Student: The binder covers a stretch of strand and the neighbouring helices on a Rho termination factor N-terminal domain-containing protein from Alphaproteobacteria.

The target is: MTENEIDAQKAINGFLAAIRDAAAESPAFRARLIEAMQVTVLYEGQEQFQGANPAVQAARWSKDAFCRIWGAAKVGELKATLKENDLATATDMKGMKKNDLVELLYKRALSRAEELRLA

The starting minibinder, our first template, is: NPKPPPKRRLIVIFDRSLIKKYKKKLPIITKIVVPFISVLFFDDGYVDYKVYYNDDDDNPVLVATLDYYPN

A model of the two together, with the target as the first chain:
Amino acid sequence: MTENEIDAQKAINGFLAAIRDAAAESPAFRARLIEAMQVTVLYEGQEQFQGANPAVQAARWSKDAFCRIWGAAKVGELKATLKENDLATATDMKGMKKNDLVELLYKRALSRAEELRLA
Amino acid sequence: NPKPPPKRRLIVIFDRSLIKKYKKKLPIITKIVVPFISVLFFDDGYVDYKVYYNDDDDNPVLVATLDYYPN
Repeated sequence: MTENEIDAQKAINGFLAAIRDAAAESPAFRARLIEAMQVTVLYEGQEQFQGANPAVQAARWSKDAFCRIWGAAKVGELKATLKENDLATATDMKGMKKNDLVELLYKRALSRAEELRLA
Repeated sequence: NPKPPPKRRLIVIFDRSLIKKYKKKLPIITKIVVPFISVLFFDDGYVDYKVYYNDDDDNPVLVATLDYYPN
């Protein structure tokens, strides 16, 4: 690596550090930067739940695979998925523990998939 | 195994409008945007990227697999 390449890399790293610091101080700025790049960024594992279509998953996966993956989700993610896909109400979920929510999600998702003929 | 396991993997999905104009340039665009993504989402440790776009049938198409190790 030449002297000029080292100097250029230092400048790029300094620029990126300034961007990081500004984005840490301003969530709105961070959001605008992400939007400008025209990408969606997910952490691995997050894409399993955010924007997931559980009916499609239930139609394509075995029950064991479905339950293993969704068993890794947080209770809040399970509840959000059930509500956002119109598969359950808060009353339906009352008093349910994580394993109960996973079983409910699979049952309701599979029924939805059969109704929509996704299998 | 010469590489440590990544602390995190990031999934990057290009907007469909970008695909229509710049499909052949996506590998270059990936190399430009990945440093920005790394400092906005993760600032220490080894990060692995899978970069996709979705085709007209909503199937993911892999553009690149990259890694970033800041140290």

What is that surface like?

Tutor: The target's strand, Val39 to Tyr43, pairs with the binder's first strand, while nonpolar target residues such as Leu16, Ile34 and Met37 meet the binder's second helix. All structures and outcomes here are computed predictions, plausible but not verified by measurement.

Student: R8I replaces binder Arg8, which only grazes target Tyr43 from the first strand. Which binds more tightly, mutant or template?

Tutor: The mutant is predicted to, and it becomes the template. Ile8 rests against target Tyr43, probably because a compact nonpolar side chain suits both the strand and that ring.

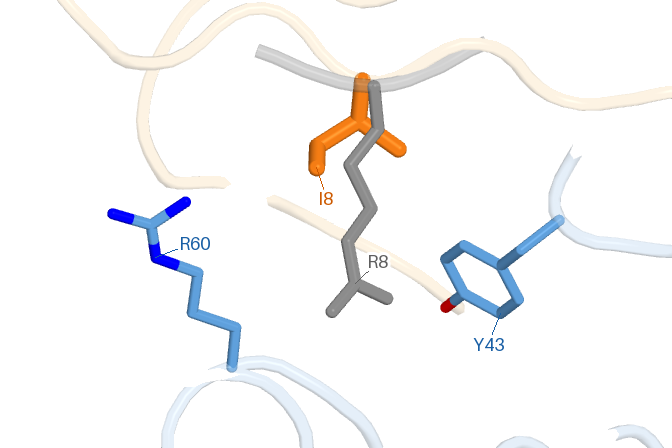
R8I near target Tyr43 and Arg60, with the old side chain gray, the new one orange and target residues blue. Each close-up shows one of several predicted models, with close polar atoms joined by dashes; the text counts only contacts that most of the models share.

Student: Binder Pro35, in the second helix, touches target Leu16. What's the verdict on P35I?

Tutor: Unfavourable, with weaker predicted binding. The mutant can't be placed reliably, so contacts offer no explanation; proline may help shape this helix.

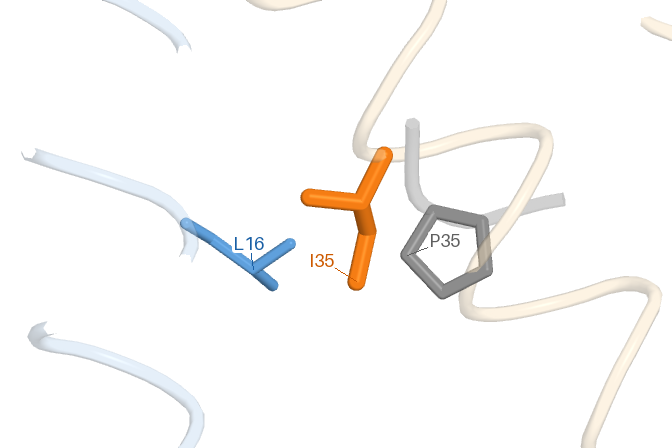
P35I beside target Leu16.

Student: F14D/F41V changes binder Phe14, on target Val39, and binder Phe41, on target Ile34, Val41 and Tyr43. Does it bind more tightly or more loosely?

Tutor: Far more loosely, as modelled, with no dependable bound structure. Both mutations remove rings from nonpolar contacts, and either could be responsible.

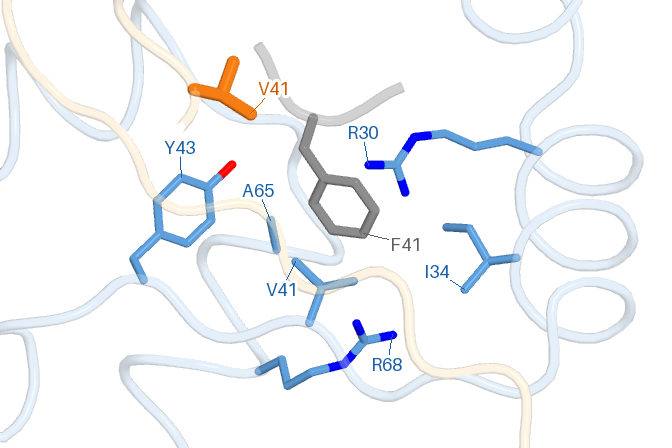
F41V with target Arg30, Ile34, Val41 and Tyr43.

Student: Binder Leu10 lies against target Val41 and Tyr43, while binder Val61, in the third strand, has no steady contact. Would switching to L10K/V61T improve things?

Tutor: Yes, a large predicted improvement, and both mutations enter the template. Lys10 keeps those neighbours and hydrogen-bonds to target Tyr43. Thr61 hydrogen-bonds to target Ser62 and Asp64 and touches Ala65. Elsewhere, the binder gains contacts with target Ala58, Arg60 and Ile69, though its second helix loses some with Val41 and Tyr43. The new hydrogen bonds may help, but this pair alone can't assign credit.

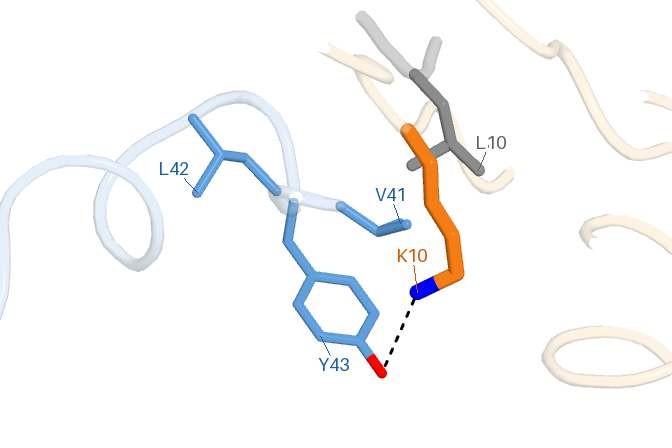
L10K with target Val41, Leu42 and Tyr43.

Student: F42Y adds a hydroxyl to binder Phe42, a loop residue that scarcely reaches target Arg20. Which holds the target better, this mutant or the template?

Tutor: The template, by a wide predicted margin. The mutant's placement is uncertain, and so faint an original contact doesn't explain the loss.

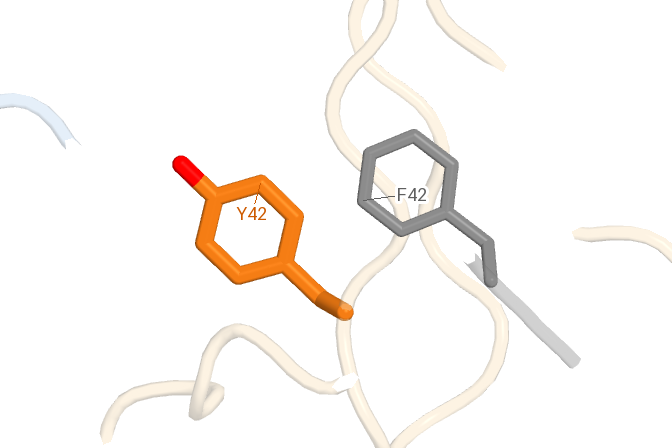
F42Y, with no target residue close enough to be drawn.

Student: K10L restores the binder's leucine in place of the lysine that touches target Val41 and hydrogen-bonds to Tyr43. What's the verdict?

Tutor: Favourable: predicted binding improves, and the template takes Leu10 back. It still contacts both residues, although that hydrogen bond goes, as do those from binder Tyr52 to target Arg68 and binder Thr61 to target Asp64. Binder Leu40 and Phe41 gain packing against target Ile34 and Tyr43, respectively. Leucine seems to suit this nonpolar patch better, and the earlier gain now traces to V61T.

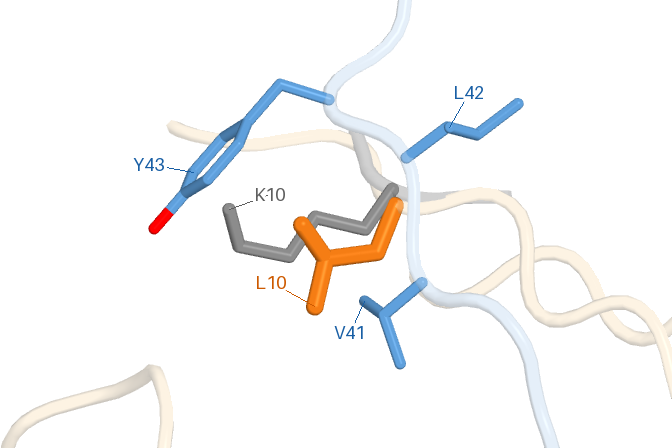
K10L with target Val41, Leu42 and Tyr43.

Student: Binder Ser17, in the first helix, brushes target Gln38, and binder Ile37, in the second, contacts target Met37. Is S17H/I37F tighter or looser?

Tutor: Much looser, by prediction. His17 only skims target Ala59 and Ala119, while Phe37 reaches target Met37 and Val39. Binder Arg16, Leu40 and Asn54 lose contacts, so added bulk may shift the fit, though neither mutation is isolated.

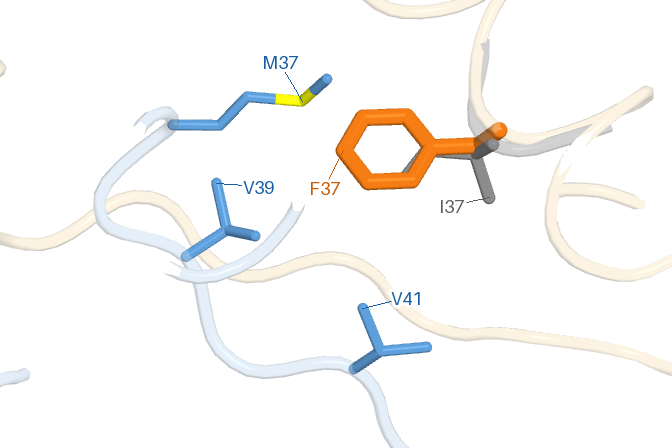
I37F with target Met37, Val39 and Val41.

Student: Binder Arg16 hydrogen-bonds to the target backbone from Ala59 to Trp61, and binder Val39 touches target Leu16 and Arg20. Would R16M/V39L be an upgrade?

Tutor: No, a large predicted setback, without a trustworthy bound arrangement. Methionine can't reproduce arginine's side-chain hydrogen bonds, and leucine may crowd its site; either could matter.

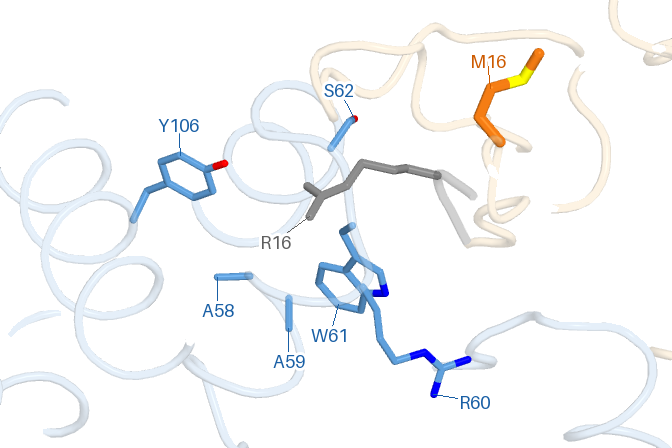
R16M with target Ala58, Ala59, Arg60, Trp61 and Ser62.

Student: L40F enlarges binder Leu40, which sits against target Leu33 and Ile34 and hydrogen-bonds through its backbone to Arg30. Which version binds more tightly?

Tutor: The template is expected to. Phe40 keeps target Arg30 and Leu33 and trades Ile34 for Ala23 and Met37. However, binder Phe36 loses target Phe15 and Met37, and binder Asp44 loses its salt bridge to target Arg20. The ring probably makes room at its neighbours' expense.

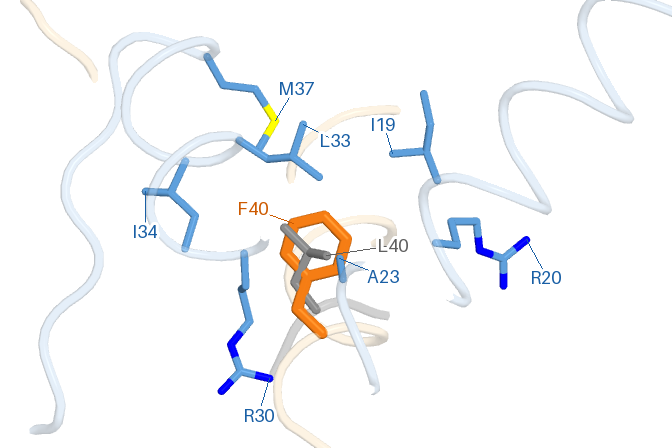
L40F among target Ala23, Arg30, Leu33, Ile34 and Met37.

Student: Binder Phe36, in the same helix, nestles against target Phe15, Leu16 and Met37. How does F36L fare?

Tutor: Unfavourably, with far weaker computed binding. Leu36 touches target Leu16, Ile19 and Met37 but misses Phe15, and polar contacts disappear elsewhere. Leucine may be too small to seat the helix.

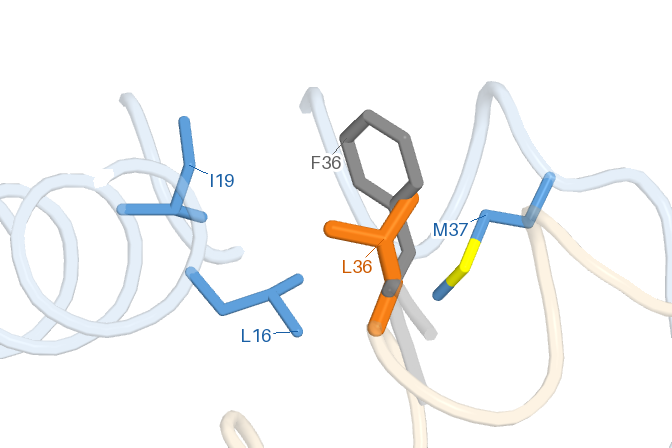
F36L with target Leu16, Ile19 and Met37.

Student: F36E swaps that same ring for glutamate. Tighter or looser?

Tutor: Far looser in the prediction, with no reliable placement. Burying a charge among nonpolar residues is probably costly; together with leucine's result, this suggests the site needs a large hydrophobic group.

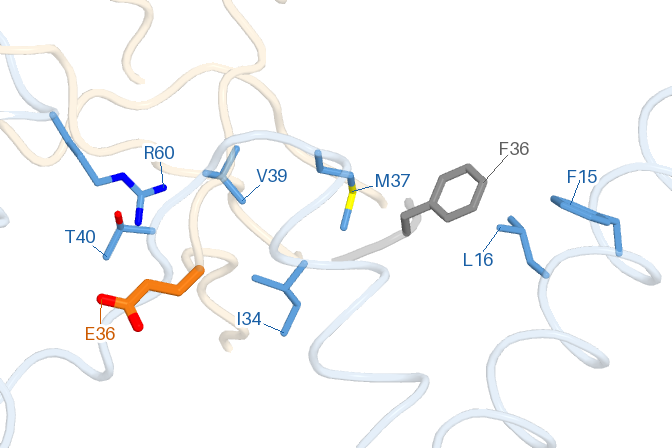
F36E with target Phe15, Leu16 and Met37.

Student: Binder Ile37 leans on target Met37. Would I37T improve on the template?

Tutor: No, a major predicted setback, leaving the new contacts uncertain. Threonine keeps the branching but is smaller and more polar, so it probably covers methionine poorly.

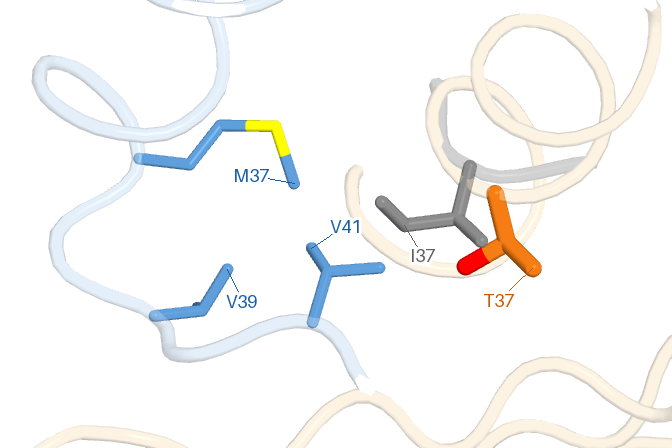
I37T with target Met37, Val39 and Val41.

Student: V12S changes binder Val12, which meets target Val39 across the paired strands. Which binds better, serine or valine?

Tutor: Valine, by far, as modelled. The mutant has no well-defined position on the target. Serine likely sacrifices both nonpolar contact and valine's preference for strands.

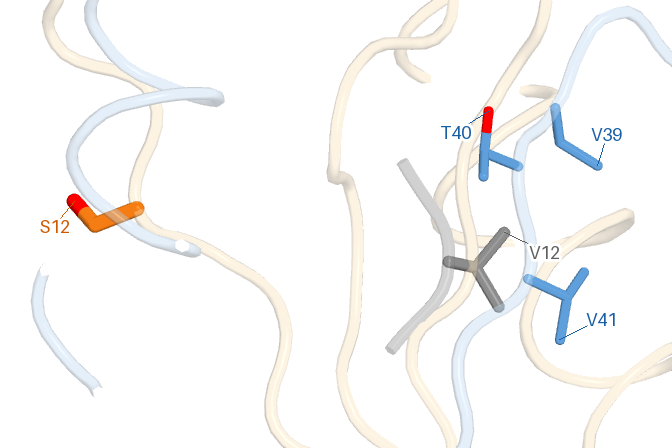
V12S with target Val39, Thr40 and Val41.

Student: In the binder's loop, Phe42 grazes target Arg20 and Asp44 forms a salt bridge with it. What's the verdict on F42L/D44E?

Tutor: Neutral. Predicted binding is about unchanged, so the template stays. Leu42's backbone hydrogen-bonds to target Arg20, while Glu44 hardly reaches it. One interaction may offset the other.

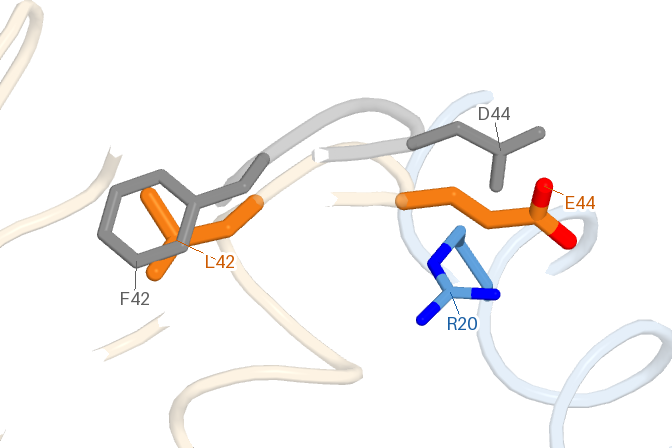
F42L/D44E beside target Arg20.

Student: Binder Ile13 pairs backbones with target Thr40 and also touches Leu42, Trp61 and Ile69. Does I13V tighten or loosen binding?

Tutor: Neither; it is predicted to bind about as well, and the template keeps isoleucine. Val13 retains the backbone pairing and contacts with target Trp61 and Ile69, which apparently suffice.

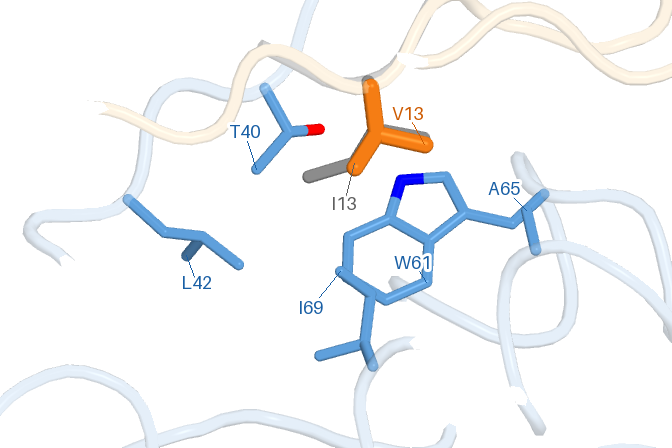
I13V with target Thr40, Leu42, Trp61 and Ile69.

Student: Binder Phe41 lies among target Arg30, Ile34, Val41 and Tyr43. Would moving to F41E help?

Tutor: No, predicted binding falls sharply, and no convincing complex emerges. Despite the nearby arginine, glutamate probably can't replace a ring on this mostly nonpolar surface.

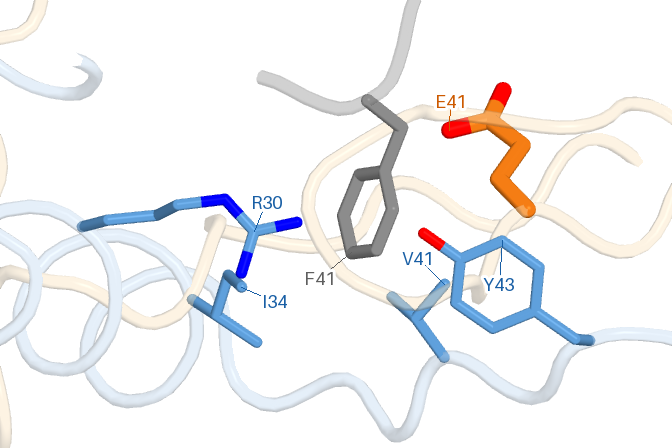
F41E among target Arg30, Ile34, Val41 and Tyr43.

Student: Binder Arg9 makes a backbone hydrogen bond and a salt bridge with target Glu44, and binder Phe14 covers target Val39. Which binds more tightly, R9Y/F14K or the template?

Tutor: The template, by a large computed margin. The mutant's contacts are unresolved. Losing the salt bridge or putting a charge beside target Val39 could each hurt; both mutants at binder position 14 carry another mutation, so its own role remains uncertain.

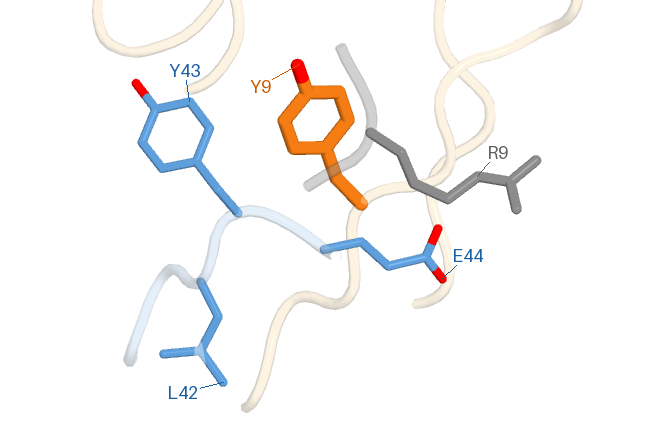
R9Y with target Leu42, Tyr43 and Glu44.

Student: Which design comes out best overall?

Tutor: R8I/V61T, with a confidently modelled interface and far better predicted binding than the start.

Its sequence is: NPKPPPKIRLIVIFDRSLIKKYKKKLPIITKIVVPFISVLFFDDGYVDYKVYYNDDDDNPTLVATLDYYPN

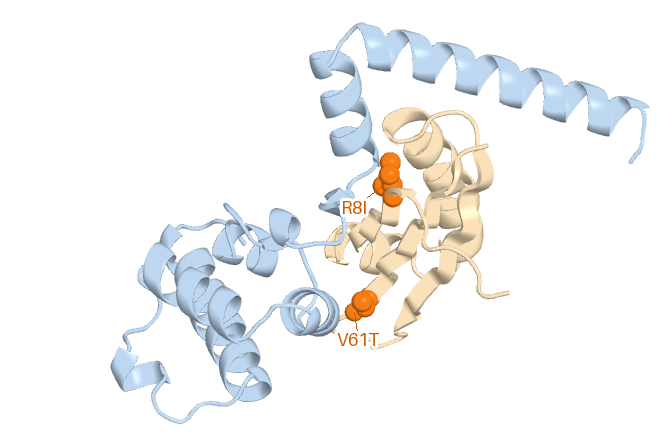
The whole final complex, with the target pale blue, the binder pale orange and side chains that differ from the start as orange spheres.

Student: So what does this target want from a binder?

Tutor: The predictions favour a binder strand that pairs with target Thr40, Leu42 and Glu44 and carries nonpolar side chains: Ile8, Leu10, Val12, and isoleucine or valine at 13. On the binder's second helix, they favour rings at 36 and 41, with the medium-sized Ile37 and Leu40 between them. Beside target Ser62 and Asp64, they favour a small hydrogen-bonding residue, binder Thr61.

They also support keeping binder Pro35 and Phe42, for unclear reasons, and more tentatively Arg9, Phe14 and Arg16, which change only in paired mutants. They argue against shrinking binder Phe36, enlarging Leu40 to a ring, or placing polar or charged side chains at binder positions 12, 36, 37 and 41.